# Side-chain edits in a nanobody against an FMN-binding protein

A loop phenylalanine, contacted by all three CDRs of the starting nanobody, was the most distinctive residue of the site. It lay just beyond a helical segment of the target, a pyridoxamine 5'-phosphate oxidase-like FMN-binding protein from Planctomycetota. All structures and binding effects were predicted computationally, and none was measured.

Target sequence: MGILMTDTGLAKSIVRAARSASLGTIEPDGGPFVSLVTVAATSGSDPESVPTVLMLLSGLARHTKNLNANASASLLLAEAPSGTSGEPLAAARVTLVGTVKKLESGSDAEARAVFLDAHPSAELYAGFGDFAIYEFSITTAHLVAGFGRIETVSADQL

Starting nanobody (VHH) sequence: QLQLVETGGGLVKPGGSLRLSCVVSGFPVSAALMAWVRQAPGKELEWVSSIVTIEEVTYYEDSVKGRFTISTDNAKNTLYLQMSSLKPEDTAVYYCARSSYRGGRTIFLHWGQGTQVTVSS

Here is the predicted structure of the unmutated complex.
Amino acid sequence: MGILMTDTGLAKSIVRAARSASLGTIEPDGGPFVSLVTVAATSGSDPESVPTVLMLLSGLARHTKNLNANASASLLLAEAPSGTSGEPLAAARVTLVGTVKKLESGSDAEARAVFLDAHPSAELYAGFGDFAIYEFSITTAHLVAGFGRIETVSADQL
Amino acid sequence: QLQLVETGGGLVKPGGSLRLSCVVSGFPVSAALMAWVRQAPGKELEWVSSIVTIEEVTYYEDSVKGRFTISTDNAKNTLYLQMSSLKPEDTAVYYCARSSYRGGRTIFLHWGQGTQVTVSS
Repeated sequence: MGILMTDTGLAKSIVRAARSASLGTIEPDGGPFVSLVTVAATSGSDPESVPTVLMLLSGLARHTKNLNANASASLLLAEAPSGTSGEPLAAARVTLVGTVKKLESGSDAEARAVFLDAHPSAELYAGFGDFAIYEFSITTAHLVAGFGRIETVSADQL
Repeated sequence: QLQLVETGGGLVKPGGSLRLSCVVSGFPVSAALMAWVRQAPGKELEWVSSIVTIEEVTYYEDSVKGRFTISTDNAKNTLYLQMSSLKPEDTAVYYCARSSYRGGRTIFLHWGQGTQVTVSS
């Protein structure tokens, strides 16, 4: 094994580094809805633990109403594109499939701290009562990297 | 240097409409909690509307719900207030503000010079 990162390692790296994502949710009529959200992965003290993806969402937002009605969701995460490349699909990307749950305010202090460390500007509005931490639990990850590297991994491999 | 510059005020008859604009420099409206506040003659400052831009969530004071619409144009770093069905009670100086929500209340961190709205027959 040379210096090349494995597909599992690359997917893990993308998840841990991501700060924004495209969130897929299910509308009341069953149709798809996609929205942009800010994200922060949990990393914990155990590097072998499976990360989750945290979001700070308003209960009044359309995507949040969708999640509260149907927890099934997806996240598209991408590496930051190279400024010199410019090609839209050149960067590696990961699609996460999983479910989202709302964390209760009495037990979300660590998750809230992780999210606000990654997104300090959210402190300006995080105190509104309609905002809560939502936690995405990964079922599978679908990696697409350059040079035909395409891989689907289960969450426990991350 | 932070700067917020309001425009679009003026004299309008009851039932009329105006759109206020606030051009912002020094920080991105896309990552902010933005607000409109107003001060009628002889009155205290009154919160009118707020937007959490990243979540596209808007909040309105009860007396303006259904008549006013807050929005942003992130590419122009500009905040708007579309006002319709204007009433004499809406007469005030309107300020654009960057705000924070703490301890159950809105705190206004920076604001502009204001623009006068006068609703009179």

Residues were numbered sequentially along each chain, without an antibody scheme. The phenylalanine, target Phe128, shared its loop with Gly127 and Asp130, between helical Leu124 and Tyr125 and strand residue Phe131. Target Thr38 and the stretch from Leu57 to His63 faced CDR2. Each mutant was made from and compared with the parent sequence, meaning the best design up to that point.

## 1. Ala31Leu

Ala31Leu, in CDR1, was predicted to strengthen binding and was carried forward. The alanine had only grazed target Ser121 and Leu124, and the leucine similarly grazed Ser121 and Tyr125. A larger nonpolar side chain may have covered the helix better, but such light contacts did not establish a cause.

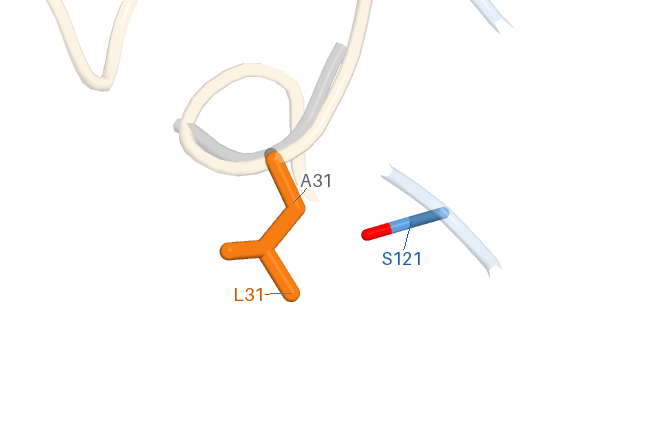
Ala31Leu is shown beside target Ser121, with the old side chain gray, the new one orange and the target blue. The close-ups each come from a single predicted structure, whose polar contacts are dashed; a bond that most other predictions lack is treated as absent in the text.

## 2. Ser100Leu

The CDR3 mutant Ser100Leu was predicted to bind more tightly and became the parent sequence. Both side chains rested against target Leu124, but leucine plausibly offered this hydrophobic residue a better partner than a small hydroxyl-bearing group. The gain came even though binder Leu33 lost its packing with target Tyr125, as did binder Val52 with target Phe128.

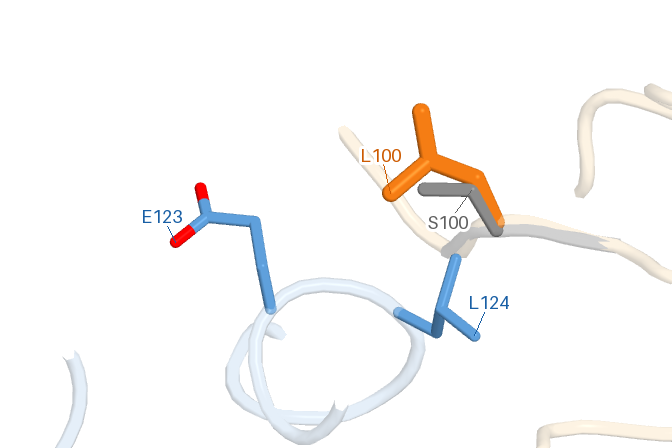
Ser100Leu is shown with target Glu123 and Leu124.

## 3. Ile54Leu and Leu100Ala

Together, Ile54Leu in CDR2 and Leu100Ala in CDR3 were predicted to weaken binding greatly. Isoleucine had packed against target Thr38 and Tyr125, which Leu54 only brushed. Ala100 still met target Leu124, but the nanobody shifted and its Arg98 no longer packed there. Altered branching at position 54 and reduced nonpolar surface at position 100 could each have contributed.

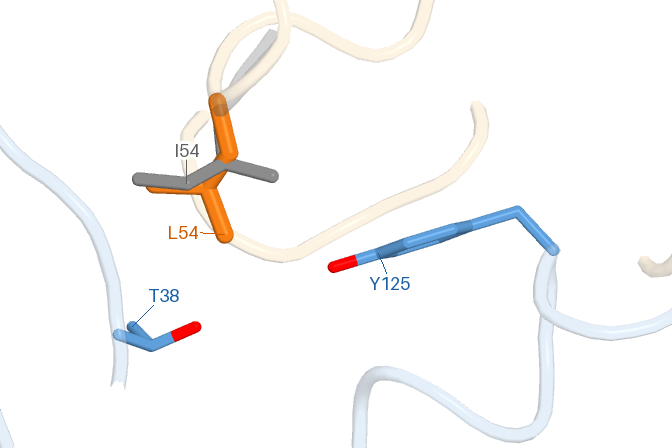
Ile54Leu is shown with target Thr38 and Tyr125.

## 4. Val52Leu and Glu55His

With Val52Leu and Glu55His in CDR2, the nanobody was predicted to bind much more weakly. In the parent sequence, Val52 lay against target Tyr125 and Phe131. Binder Glu55 contacted target Leu57, Ser58 and Phe131 and hydrogen-bonded to His63 and the Ser58 backbone. The mutant could not be placed reliably on the target. Crowding by leucine and loss of the carboxylate were both possible causes.

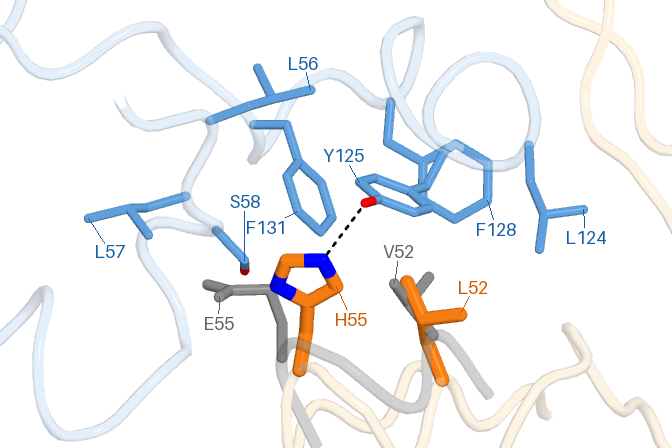
Val52Leu and Glu55His are shown with target residues including Leu57, Ser58, Tyr125 and Phe131.

## 5. Leu33Arg

Leu33Arg, in CDR1, was predicted to weaken binding sharply. Leucine had sat against target Leu124 and Phe128, whereas arginine yielded no dependable model of the complex. A long, charged side chain was probably costly to bury between these nonpolar groups.

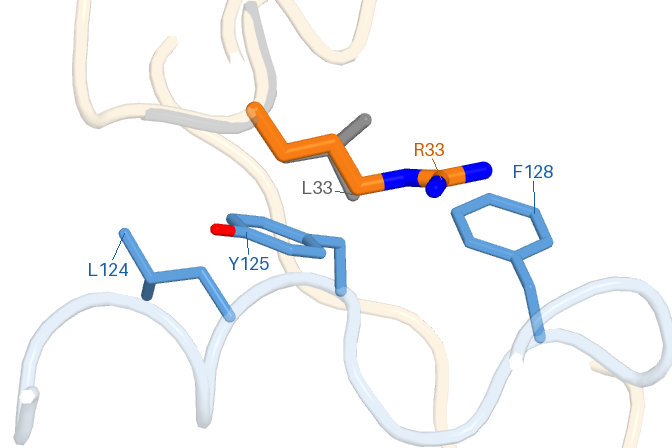
Leu33Arg is overlaid on the pose of the parent sequence, with target Leu124, Tyr125 and Phe128.

## 6. Leu33Asn

The Leu33Asn mutant was predicted to bind far more weakly. Its position on the target was uncertain, so nothing could be shown to replace the leucine's contacts with target Leu124 and Phe128. Asparagine is neutral and close to leucine in size, which suggested that lost hydrophobicity was the problem it shared with arginine.

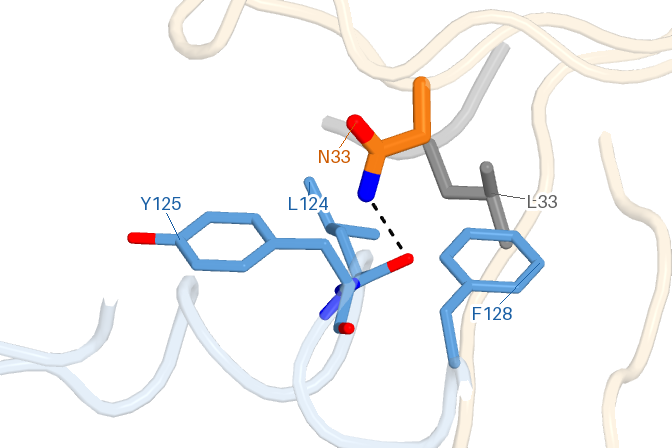
Leu33Asn is shown with target Leu124, Tyr125 and Phe128.

## 7. Glu55Trp

The CDR2 edit Glu55Trp was predicted to weaken binding severely. No trustworthy bound arrangement emerged. Glutamate had hydrogen-bonded to target His63 and the Ser58 backbone, and an indole cannot accept hydrogen bonds as a carboxylate does. Its bulk may also have been hard to fit beside target Leu57 and Phe131.

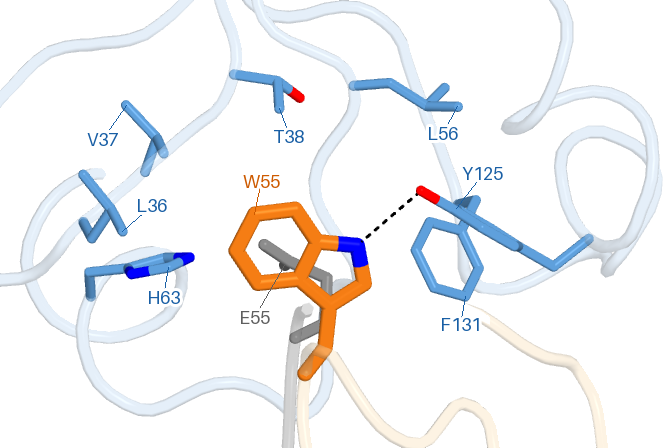
Glu55Trp is shown with target residues including Thr38, His63, Tyr125 and Phe131.

## 8. Glu55His, Ser99Ala and Tyr101His

A mutant combining Glu55His in CDR2 with Ser99Ala and Tyr101His in CDR3 was predicted to bind more weakly. His55 exchanged the hydrogen bonds to target Ser58 and His63 for bonding to Tyr125, and lay against Tyr125 and Phe131. Binder position 99 skimmed target Leu124 before and after.

Binder His101 kept the tyrosine's backbone hydrogen bond with target Leu124 and its packing with Phe128, but not with Gly127. The histidines may have been partial substitutes, although the loss could not be assigned to any single edit.

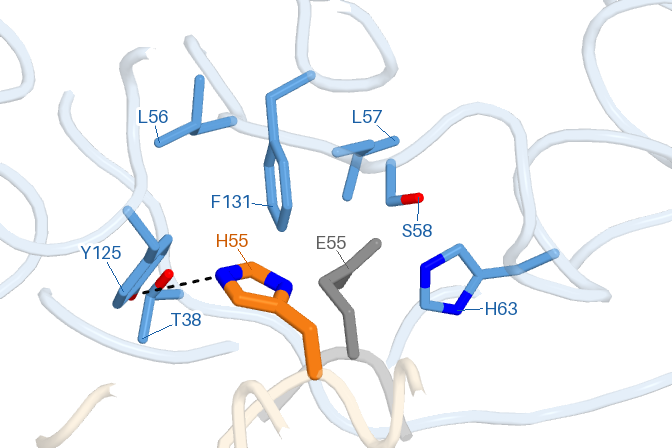
Glu55His is shown with target residues including Ser58, His63, Tyr125 and Phe131.

## 9. Arg98Met

At the base of CDR3, Arg98Met was predicted to weaken binding. Methionine leaned on target Leu124 just as arginine had, so the contacts did not explain the difference. The arginine's charge or hydrogen-bonding capacity may have helped to support the nanobody loop.

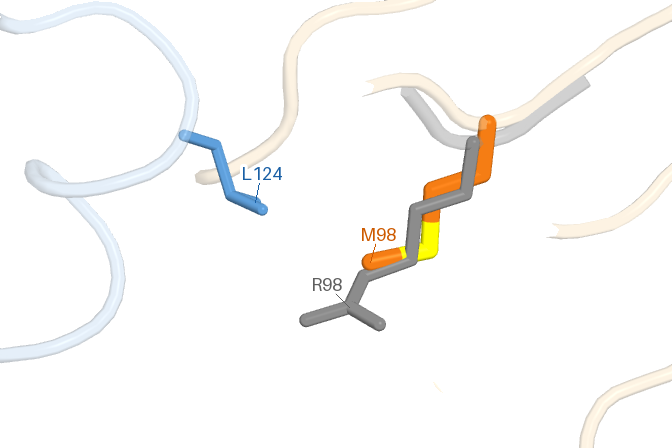
Arg98Met is shown with target Leu124.

## 10. Tyr59His and Arg102Lys

Pairing Tyr59His in CDR2 with Arg102Lys in CDR3 gave a mutant predicted to bind much more weakly. Tyr59 had packed against target Phe128 and Asp130 and hydrogen-bonded to the latter, while binder Arg102 formed a salt bridge with target Glu123. The new complex was too uncertain for contacts to be assigned. Both replacements were shorter, and either might have failed to reach its acidic partner.

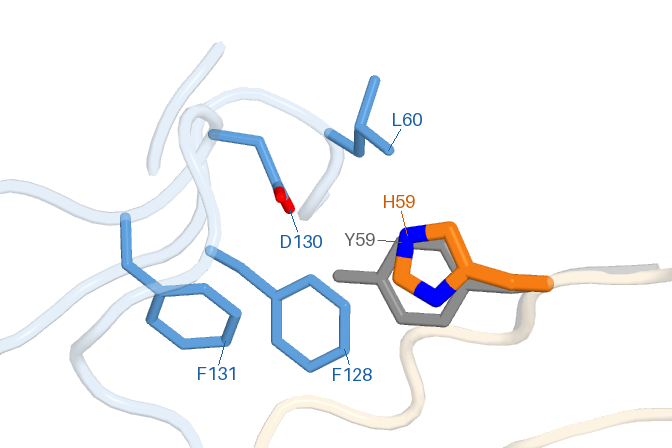
Tyr59His is shown with target Leu60, Phe128, Asp130 and Phe131.

## 11. Tyr101Leu

Tyr101Leu, in CDR3, was predicted to weaken binding greatly. Leucine nevertheless preserved the backbone-to-backbone hydrogen bond with target Leu124 and the packing against Gly127 and Phe128.

Elsewhere, binder Ile54 and Arg98 lost their packing with target Tyr125 and Leu124, respectively, and the salt bridge from binder Arg102 to target Glu123 disappeared. Binder Val52 gained contact with target Phe128. Exchanging a flat ring for a branched side chain may have disturbed the fit of neighboring residues.

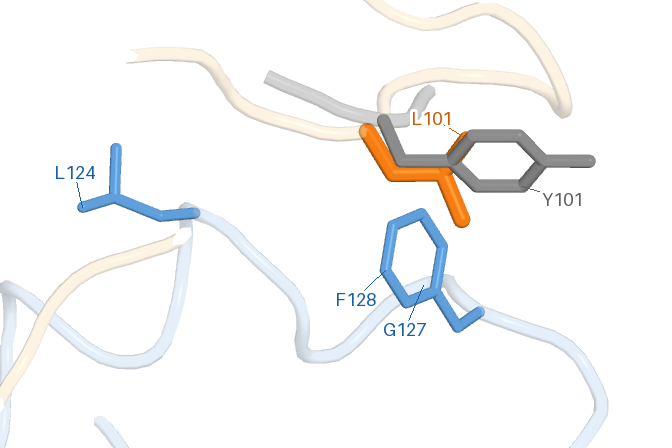
Tyr101Leu is shown with target Leu124, Gly127 and Phe128.

## 12. Tyr101Ser

With Tyr101Ser, the nanobody was predicted to bind far more weakly. Modelling gave no convincing placement. Serine could in principle make the same backbone hydrogen bond with target Leu124, but it was probably too small to replace the ring that had covered target Gly127 and Phe128.

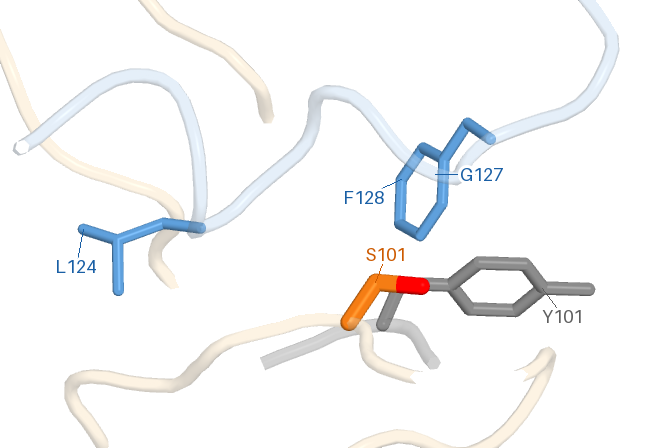
Tyr101Ser is shown with target Leu124, Gly127 and Phe128.

## 13. Glu55Val and Leu109Val

Glu55Val in CDR2 and Leu109Val in CDR3 were jointly predicted to weaken binding by a large margin. The bound orientation was unresolved. Valine lacked the side-chain acceptors with which Glu55 had engaged target Ser58 and His63, whereas binder Leu109 had made only glancing contact with target Leu124. Position 55 was thus the likelier source of the loss, but neither edit was tested alone.

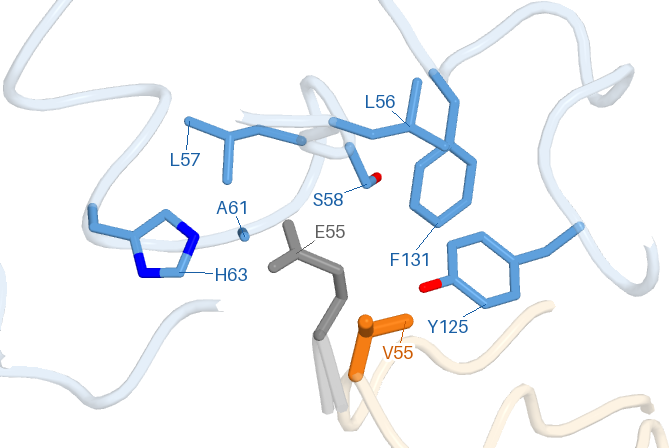
Glu55Val is shown with target residues including Leu57, Ser58, His63 and Phe131.

## 14. Arg98Asp

The CDR3 mutant Arg98Asp was predicted to bind more weakly. Arginine had reached target Leu124, while the short aspartate made no persistent contact with the target. Because methionine had kept that contact and also fared worse, lost packing was probably only part of the explanation. Both replacements removed the positively charged guanidinium group.

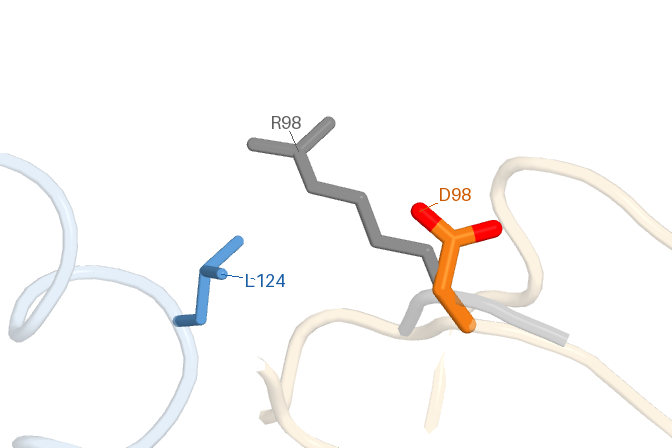
Arg98Asp is shown with target Leu124.

## 15. Ile54Thr

In CDR2, Ile54Thr was predicted to weaken binding. Threonine traded the isoleucine's packing against target Thr38 and Tyr125 for a hydrogen bond to Tyr125, and binder Leu33 regained contact with that tyrosine. The new interactions apparently did not make up for a smaller, more polar side chain, which must shed water to enter an interface.

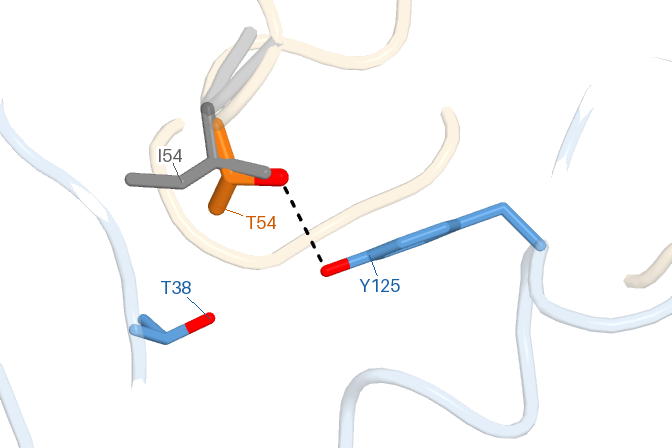
Ile54Thr is shown with target Thr38 and Tyr125.

## 16. Tyr101Thr

Tyr101Thr produced a mutant predicted to bind much more weakly. As with serine, no reliable complex was obtained, leaving the former contacts with target Leu124, Gly127 and Phe128 in doubt. The large losses with leucine, serine and threonine suggested a preference for an aromatic ring here, consistent with the milder loss in the mutant that included His101.

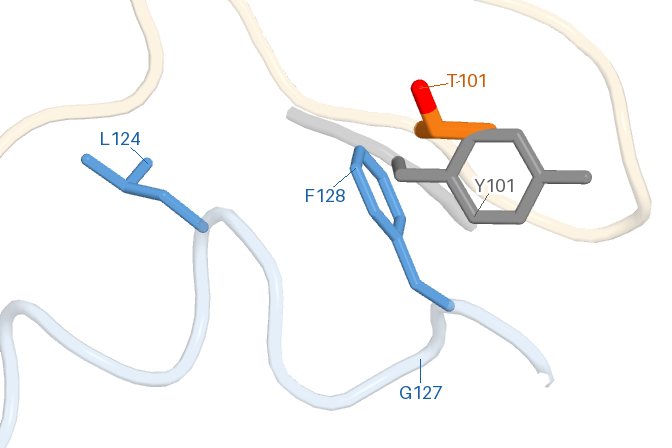
Tyr101Thr is shown with target Leu124, Gly127 and Phe128.

## 17. Ser30Leu and Phe108Pro

The combination of Ser30Leu in CDR1 and Phe108Pro in CDR3 was predicted to strengthen binding, and both edits entered the parent sequence. Neither position had lasting contact with the target before or after. Binder Leu31, however, gained a backbone hydrogen bond to target Ser121, while binder Ile54 stopped packing against target Thr38 and Tyr125. An indirect effect on loop shape was plausible, but the contributions of the edits could not be separated.

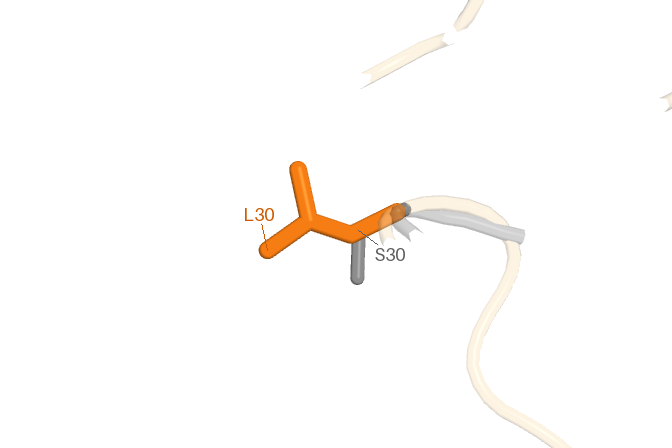
Ser30Leu is shown with no target residue near enough to be drawn.

## 18. Ala32Ser, Thr53Ala and Thr58Ser

A mutant carrying Ala32Ser in CDR1 with Thr53Ala and Thr58Ser in CDR2 was predicted to bind more tightly, and all three edits were kept. Ser32 brushed target Leu124 and Tyr125 as alanine had, and binder positions 53 and 58 still made no consistent contact. Binder Ile54 newly packed against target Leu36. The edits may together have adjusted CDR2 to allow this hydrophobic pairing.

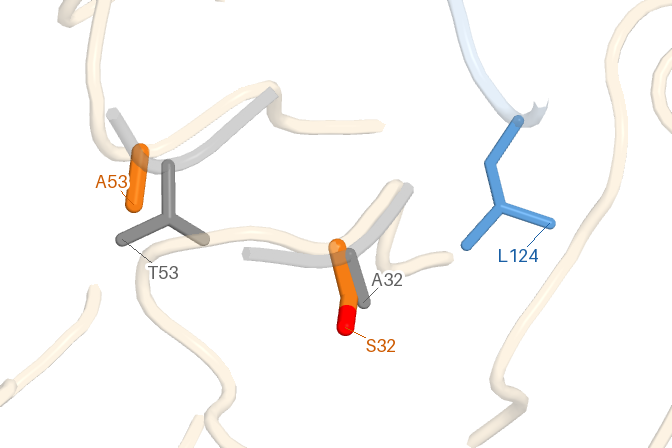
Ala32Ser and Thr53Ala are shown with target Leu124.

## The resulting design and the preferences of the target

Mutant 18 was the best design overall and was predicted to bind far more tightly than the starting nanobody. It carried Ser30Leu, Ala31Leu, Ala32Ser, Thr53Ala, Thr58Ser, Ser100Leu and Phe108Pro, and its interface was modelled with confidence.

Final sequence: QLQLVETGGGLVKPGGSLRLSCVVSGFPVLLSLMAWVRQAPGKELEWVSSIVAIEEVSYYEDSVKGRFTISTDNAKNTLYLQMSSLKPEDTAVYYCARSLYRGGRTIPLHWGQGTQVTVSS

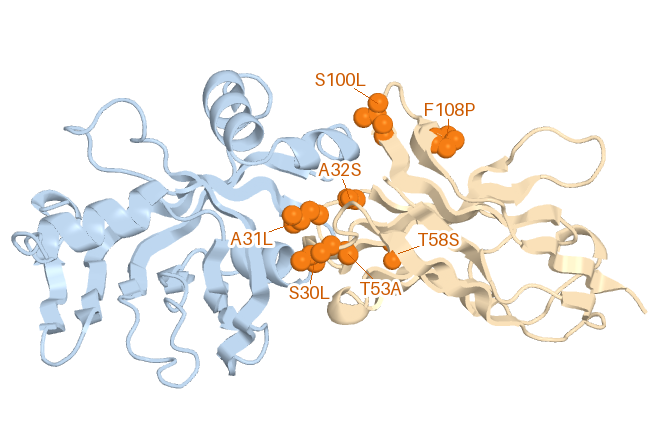
The whole final complex is shown with the target pale blue, the binder pale orange and the side chains that differ from the start as orange spheres.

Around target Leu124 and Phe128, the predictions favored hydrophobic cover from binder Leu33 and Leu100, together with arginine at position 98. They favored tyrosine at binder position 101, which lay against target Gly127 and Phe128 while its backbone hydrogen-bonded to Leu124. Binder Leu31 added a backbone hydrogen bond to target Ser121.

In CDR2, the favored design combined specific polar groups with branched nonpolar ones. Binder Glu55 hydrogen-bonded to target His63 and the Ser58 backbone, and binder Tyr59 to target Asp130. Binder Val52 met target Tyr125 and Phe131, Ile54 met target Leu36, and Val57, which was never varied, met target Ser58, Leu60 and Ala61.

The predictions argued against polar or charged residues at binder position 33, nonaromatic residues at 101, threonine at 54, tryptophan at 55, and methionine or aspartate at 98. Other replacements of Glu55, and edits to Val52, Tyr59 and Arg102, were unfavorable in combinations that left their individual costs unknown. Overall, the predictions favored preserving the binder's hydrogen-bonding glutamate and tyrosines, supplying nonpolar surface along the target helix, and adjusting loop positions outside the main contacts.